# Side-chain changes in a minibinder against a PfkB domain-containing protein

The target was a PfkB domain-containing protein from *Gongylonema pulchrum*.

Target sequence: MSKQILVVGLTCVDIINYVTSYPAEDSDSRVMKQVWTIGGNAANNVTVLNQLNSHSILFSAIPMNNPVITSLLGKVGISTKHCLQRTNCELPTSTVIVNEKKATRTIMHYRGKLQEPSLDELQATFPDIGVFSWIHFEGRNFENLLSMIRFVYNQRRNQRPKISLECEKVRDFETLEDAIPFADVIFISKDFARFISYRLGCYKTCFDRLYFHCHVLFRQ

Starting binder sequence: MPKKIIIFGNNSGEIREAVIPELSEDLTDEEKAELMMILAKLEKSNDPITAELIEEIREILEKN

Predicted starting complex, target first:
């Protein structure tokens, strides 16, 4: 019987506005179509994993008693059973303008005051982390990321899930570099990979291995 | 220490394609989870090379 996959990261609401042209500043225009959907890389990962019939669990913080996010999570089939319910916070949103004529997207993210998961909350929610075959961390929540990933890494080998880490934004490199050695697999964006390739050999053993693996995989 | 690095996202000038990792003949639970996570990252891309990779990974998972 397959063990479960845990995905840790952001859940937000995407408000997607389709326009024929980008609105001028200080103007008033109509949107052709508006879609409200679940966003955040962790929630989107679970959406796909559920479509693949994986036994996946989302560990994310969501606003308590918010009918919008609860309804949207239900529509994509994501259980909130293991999510943290936060009081006194706002709904994280991304306002998206899609210019269909030019095939471009403009995104404005509102982070709000939503407190993301801590190590203590991870441990309280999942007393036996060994039930997971895989734990994926979105590269965010830097206050808590290092403590959580190190905790999983330090589990006994016969009970330790595989660990993956998303490294998406170049601006987060210096914070992410402390967490990278604890991951078995990293998922890096093309921009992040280009940045690392440009900086070859400049830091630590893990960065040397990162560069080596990129060259082997791409035969460049 | 990372054992694998997997690149996702749109094509750029210096990065031409991703390579599927070497896999056991009969996939382990860990290999299946890895491939499923790869798909979860790739399904957000509109890149044509990504579409071909997605189908290849789906076929591998279906055979196992």
């Amino acid at each position: 019987m397959s063990k479960q996959i845990l995905v840790v990261g952001l859940t937000c609401v995407d408000i997607i506005n389709y326009v024929t042209s980008y609105p001028a500043e200080d103007s008033d225009s109509r949107v052709m179509k508006q879609v409200w959907t679940i966003g955040g890389n962790a929630a989107n990962n679970v959406t796909v994993l559920n479509q693949l019939n994986s036994h996946s669990i989302l560990f994310s913080a969501i606003p308590m008693n918010n009918p919008v996010i609860t309804s949207l999570l239900g529509k994509v089939g994501i259980s909130t059973k293991h999510c943290l319910q936060r009081t006194n916070c706002e709904l994280p949103t991304s306002t998206v303008i899609v210019n269909e004529k030019k095939a471009t997207r403009t995104i404005m993210h509102y982070r709000g005051k939503l407190q993301e998961p801590s190590l203590d909350e991870l441990q309280a929610t999942f007393p036996d982390i060994g039930v997971f075959s895989w734990i994926h961390f979105e590269g965010r929540n830097f206050e808590n990321l290092l403590s959580m990933i190190r905790f999983v890494y330090n589990q006994r080998r016969n009970q330790r899930p595989k660990i993956s880490l998303e490294c998406e934004k170049v601006r987060d490199f210096e914070t992410l570099e402390d967490a990278i050695p604890f991951a078995d697999v990293i998922f890096i964006s093309k921009d992040f990979a280009r940045f690392i390739s440009y900086r070859l050999g400049c830091y630590k053993t893990c960065f040397d291995r990162l560069y080596f693996h990129c060259h082997v995989l791409f035969r460049q | 220490m990372p054992k694998k690095i997997i690149i996702f996202g749109n094509n750029s000038g210096e990065i031409r394609e991703a390579v599927i990792p070497e896999l056991s003949e009969d996939l382990t639970d860990e290999e299946k989870a890895e491939l499923m996570m790869i798909l979860a990252k790739l399904e957000k891309s509109n890149d044509p090379i990504t579409a071909e990779l997605i189908e290849e990974i789906r076929e591998i998972l279906e055979k196992n």

All structures, and the effect of every change, were inferred from computational predictions and were not measured.

## Helix positions 30 and 41

In the first trial, aspartate in place of the binder's Glu30 made predicted binding no different. This helix residue still lay against target Lys162 and now formed a salt bridge with it, but pairing the charges brought no evident benefit. The starting sequence remained the working design.

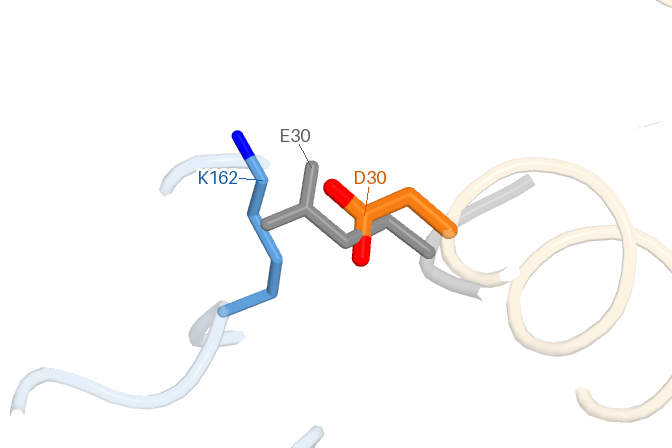
Aspartate in place of Glu30 beside target Lys162, with the old side chain gray, the new one orange and target residues blue. In every panel, a dashed line is a polar contact in that particular model; the description keeps to bonds found in a majority of the models.

The mutant with glutamate in place of Ser12, lysine in place of Ile15 and arginine in place of both Glu17 and Lys41 looked like a step backward in the prediction. Arg41 formed salt bridges with target Glu166 and Glu168, but lacked lysine's hydrogen bonds to target Asn45 and His136 and its contact with target Phe187. In the binder's loop, Glu12 approached the like charge of target Asp191, and positions 15 and 17 lost marginal contacts. Any of these could have contributed, and none was kept.

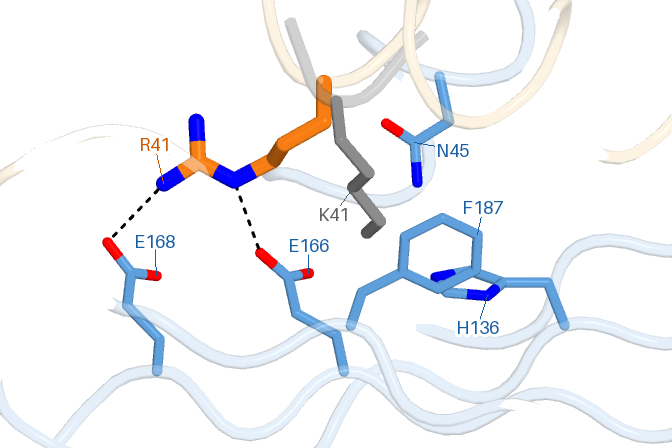
Arginine in place of Lys41, with target Asn45, His136, Glu166, Glu168 and Phe187.

Glutamine in place of Glu30 was tried next, and predicted affinity improved. The neutral amide stayed against target Lys162, reached target Ser133 and hydrogen-bonded to the backbone of target Arg160. Unlike either carboxylate, glutamine can donate a hydrogen bond, which may explain its advantage. Gln30 entered the working design.

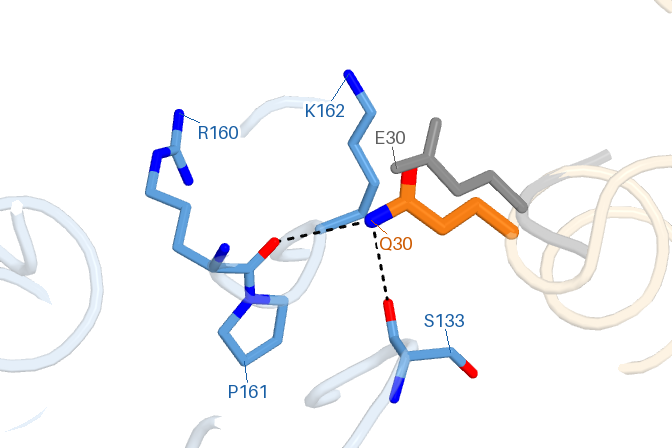
Glutamine in place of Glu30, with target Ser133, Arg160 and Lys162.

## The paired strand and the helix face

With leucine in place of Ile7, the binder was predicted to hold the target about as strongly as before. This strand residue kept its contacts with target Ile188 and Phe218 and lost that with target Ala193, suggesting some tolerance in aliphatic shape. The change was not adopted.

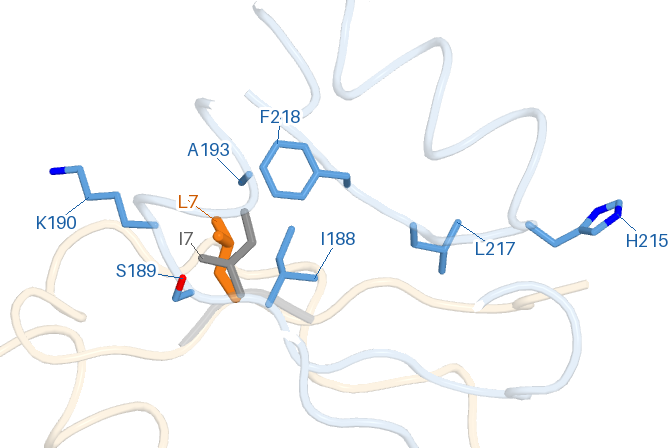
Leucine in place of Ile7, with target Ile188, Ala193 and Phe218.

Tyrosine in place of Phe8, with arginine in place of Lys44, made no appreciable difference to modelled binding. Tyr8 preserved the backbone pairing with target Ile188 and Lys190, and traded packing against target Glu166 and Glu168 for a hydrogen bond to the former. Arg44 exchanged contact with target Asn44 for a hydrogen bond to target Asn41. The working design was unchanged.

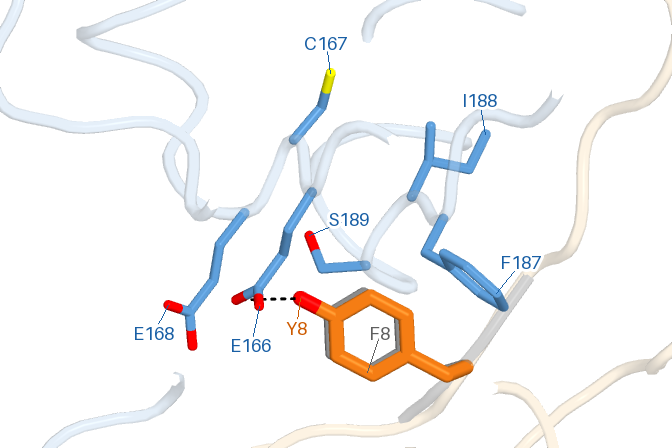
Tyrosine in place of Phe8, with target Glu166, Glu168, Phe187 and Ile188.

The mutant with isoleucine in place of Val19 and phenylalanine in place of Lys41 looked equivalent to the working design in the prediction. Position 19 had no consistent target contact in either form. Phe41 gave up lysine's hydrogen bonds and salt bridge but rested against target Asn45, His136, Glu166 and Phe187, so ring packing may have compensated for the polar bonds. The pair was set aside.

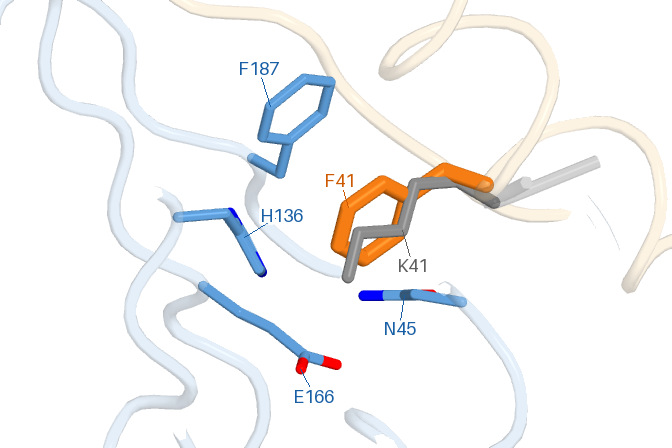
Phenylalanine in place of Lys41, with target Asn45, His136, Glu166 and Phe187.

The next trial combined tyrosine in place of Phe8, glutamate in place of Met36, valine in place of Ala40 and phenylalanine in place of Lys41; computed affinity improved. Where Met36 had lain against target Ile5, Leu52 and Ser54, Glu36 hydrogen-bonded to that serine. Val40 kept alanine's contacts with target Asn45 and Val48 and extended to target Leu49, plausibly filling hydrophobic space. Tyr8 again hydrogen-bonded to target Glu166, and Phe41 met target His136, Glu166 and Phe187.

The binder also shifted, rearranging its N-terminal contacts. Both aromatic changes had appeared in neutral trials, which points tentatively to positions 36 and 40, although no change was isolated. All four were carried forward.

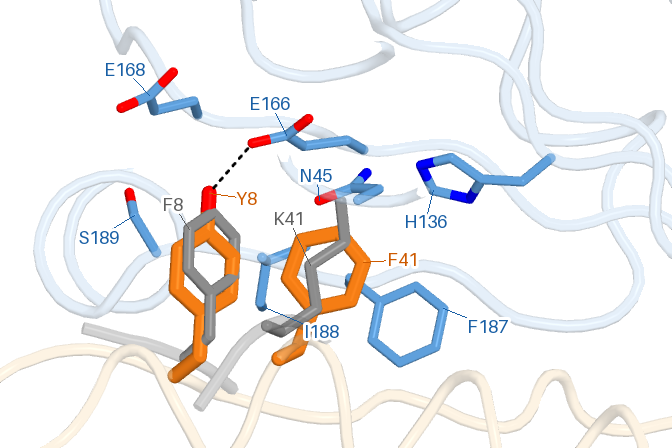
Tyrosine in place of Phe8 and phenylalanine in place of Lys41, with target His136, Glu166 and Phe187.

Following the introduction of threonine in place of Ile38 and isoleucine in place of Glu43, the binder was predicted to bind more strongly. Ile43 settled against target Val48, a nonpolar side chain that glutamate had only grazed. Thr38, by contrast, lost isoleucine's contact with target Phe212 and mostly withdrew from target Phe187. The hydrophobic match at position 43 is an attractive explanation, but the changes came together and the binder moved. Both joined the working design.

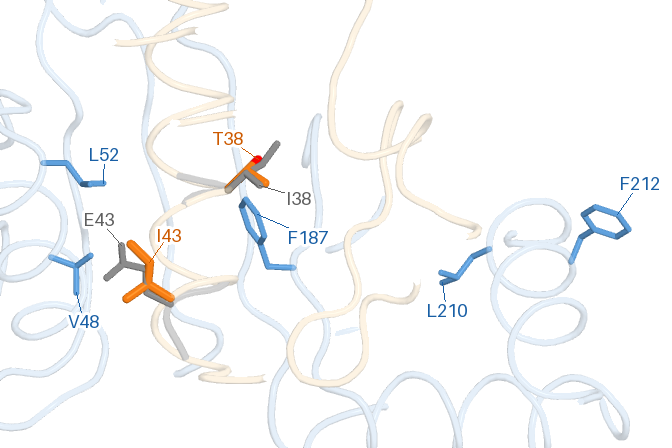
Threonine in place of Ile38 and isoleucine in place of Glu43, with target Val48, Phe187 and Phe212.

## The surface around target Trp134

Tyrosine in place of Lys4, with threonine in place of Gln30, made predicted binding weaker. Tyr4 still touched target Val185 but lost the backbone hydrogen bonds to target Asp184 and Ile186. Thr30 lay against target Trp134 and Lys162, perhaps too short to reproduce glutamine's bonds to the backbone of target Ser133 and Arg160. Either loss could have mattered, and both changes were discarded.

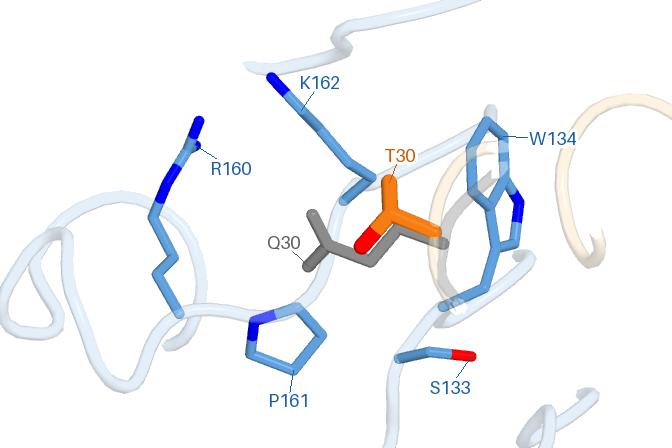
Threonine in place of Gln30, with target Ser133, Trp134, Arg160 and Lys162.

The mutant with isoleucine in place of Ala33 and aspartate in place of Ile43 looked like a large step backward in the prediction. Asp43 put a charge beside target Val48 and scarcely reached it. Ile33 met target Ile5 and Trp134, as alanine had, but its bulk may have displaced the helix: the binder moved, and its Asp29 lost a hydrogen bond to the backbone of target Lys3. The two effects could not be separated, and neither change was kept.

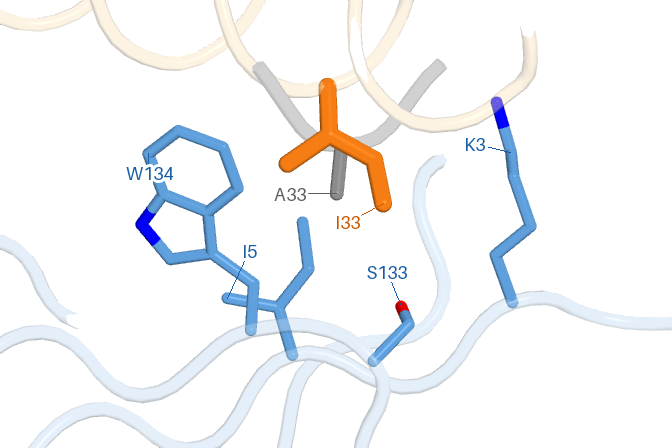
Isoleucine in place of Ala33, with target Lys3, Ile5, Ser133 and Trp134.

Serine in place of Glu34 was tried alone, and modelled affinity worsened. Both residues contacted target Trp134, but the binder repositioned and its Ile6 lost contact with target Val185. Serine's lower helix propensity may have contributed, since the local contacts offered little explanation. Glu34 was retained.

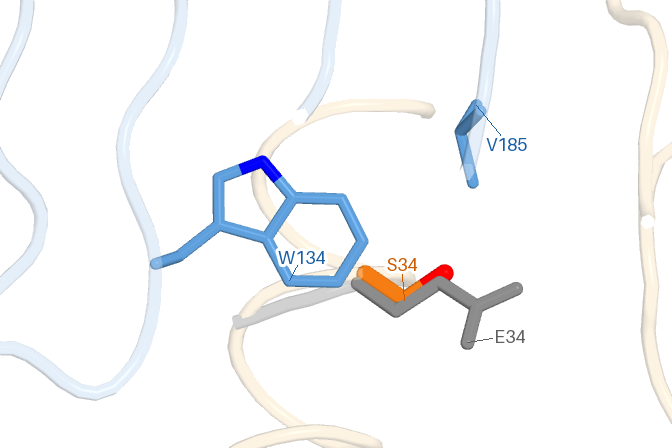
Serine in place of Glu34, with target Trp134 and Val185.

## The strand, its flanking loops and the neighbouring helix

With valine in place of Ile7 and lysine in place of Ile15, the binder was expected to bind more strongly. The smaller Val7 kept the contacts with target Ile188, Ala193 and Leu217, while Lys15 gave up faint ones with target His213 and Leu217. Binder Asn10 and Asn11 gained backbone hydrogen bonds to target Lys190, and binder Met1 came to rest on target Pro181. Better seating of the loops may underlie the gain, though neither change could be credited alone. Both entered the working design.

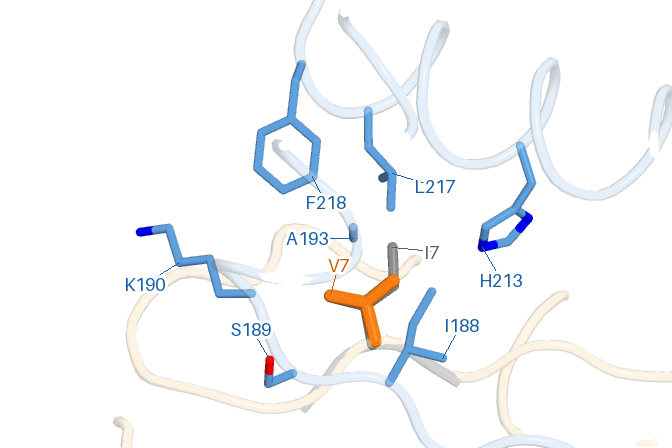
Valine in place of Ile7, with target Ile188, Lys190, Ala193 and Leu217.

Asparagine in place of the binder's Ser45 made computed binding weaker. Neither residue engaged the target consistently, so local contacts did not explain the result. Further away, binder Met1 lost its packing against target Pro181 and Cys206, and binder Pro2 its backbone bond to target Arg209. Ser45 stayed.

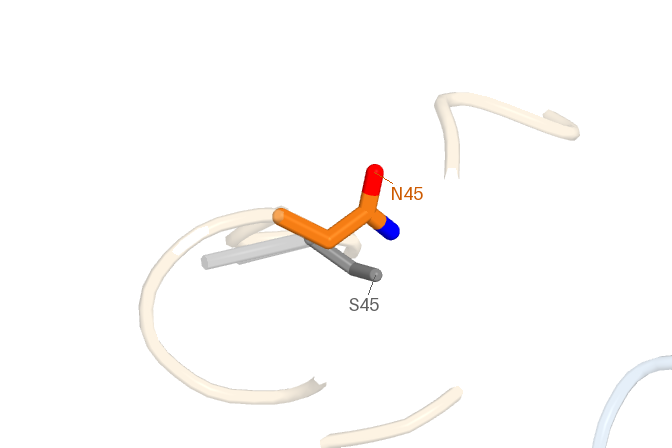
Asparagine in place of Ser45, with no target residue near enough to be drawn.

The mutant with arginine in place of Lys3, phenylalanine in place of Glu14, isoleucine in place of Glu36 and histidine in place of Phe41 looked far poorer in the prediction. Arg3 kept its backbone pairing with target Asp184 but lost the bond to target Arg209. Phe14 traded a hydrogen bond to target His213 for contact with target Cys214. Ile36 touched target Ile5 and Ser54 without glutamate's hydrogen bond, and His41 retained only target Phe187, losing target His136 and Glu166. The losses may have accumulated, and all four changes were rejected.

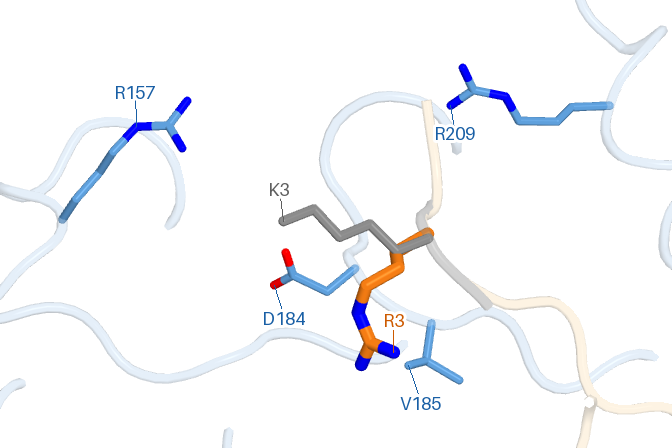
Arginine in place of Lys3, with target Arg157, Asp184, Val185 and Arg209.

Isoleucine in place of Lys3 was then combined with glycine in place of Asn10, and predicted affinity fell. The binder shifted, and Ile3 merely brushed target Arg209 and Tyr211, without lysine's backbone bonds to target Asp184 and Arg209. Gly10 lost the backbone bond to target Lys190, and binder Met1 detached from target Pro181 and Cys206. The loops at both ends of the strand thus appeared to loosen, and the working design was left as it was.

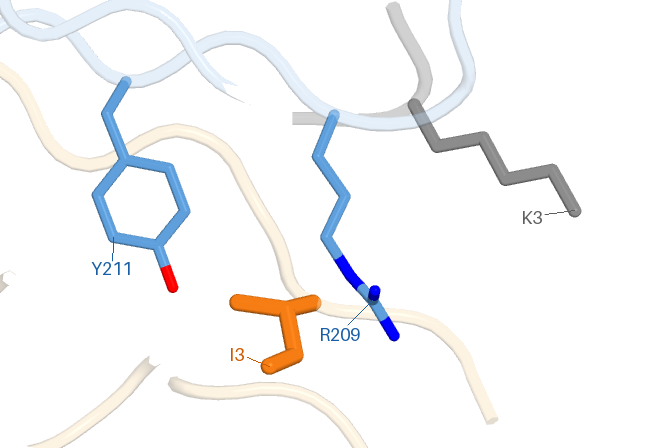
Isoleucine in place of Lys3 near target Arg209 and Tyr211, with the old binder superimposed on the new pose.

Following the introduction of isoleucine in place of Lys3 and serine in place of Asn11, the binder was predicted to bind more weakly. Ile3 found hydrophobic partners in target Ile180 and Ile186, yet its backbone bonds and binder Met1's contacts were again lost. Ser11 also lacked the bond to target Lys190. The recurrence suggested that isoleucine at position 3 unsettled the N-terminus, although it was never tried alone. Neither change was kept.

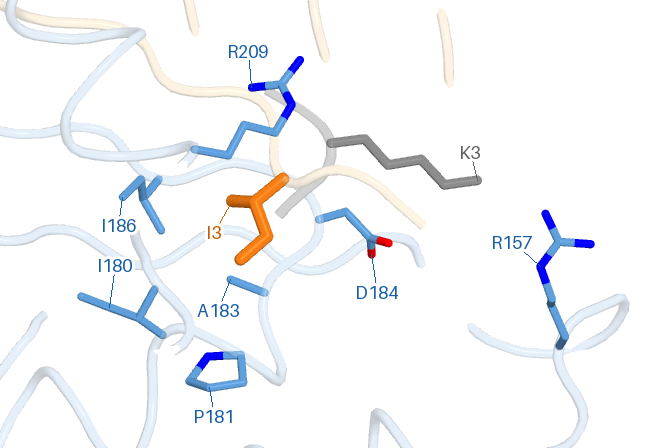
Isoleucine in place of Lys3, with target Ile180, Pro181, Asp184, Ile186 and Arg209.

## The interface as a whole

The best design carried Val7, Tyr8, Lys15, Gln30, Glu36, Thr38, Val40, Phe41 and Ile43. It was predicted to bind far better than the starting design, and its interface was modelled with confidence.

Final binder sequence: MPKKIIVYGNNSGEKREAVIPELSEDLTDQEKAELEMTLVFLIKSNDPITAELIEEIREILEKN

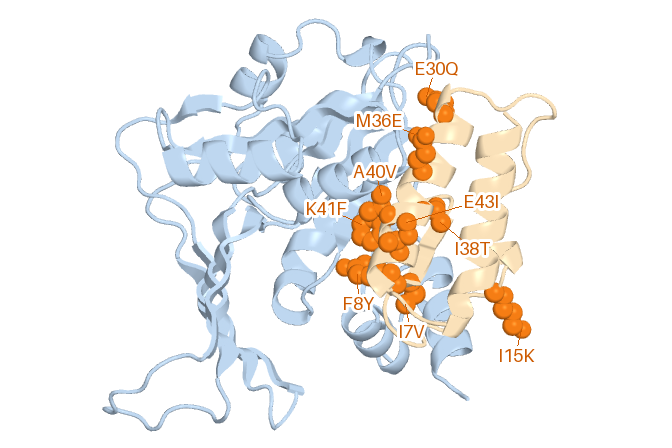
The final complex, with the target pale blue, the binder pale orange and side chains that differ from the start as orange spheres.

The predictions favored a binder whose residues 3 to 8 paired by backbone hydrogen bonds with target Asp184 through Lys190. That segment carried aliphatic side chains at positions 5 to 7 and either phenylalanine or tyrosine at 8. Met1, Pro2 and Lys3 held one end, and Asn10 and Asn11 the other. Every variant replacing binder Lys3 fared worse, despite its proximity to the like charge of target Arg157, though each carried other changes.

On the helix, the clearest single preference was for glutamine at position 30, a neutral amide long enough to reach the target backbone. The favored combinations had a small Ala33 and a nonpolar Met37 against target Ile5 and Trp134, a hydrogen-bonding Glu36 at target Ser54, and branched hydrophobic residues at 40 and 43 around target Val48. Position 41 accommodated lysine or phenylalanine beside target His136, Glu166 and Phe187.

The predictions disfavored serine at binder position 34 and asparagine at 45. With less certainty, because the changes came in groups, they also argued against bulk at 33, aspartate at 43, arginine or histidine at 41, and changes that cost backbone hydrogen bonds along the strand or its loops.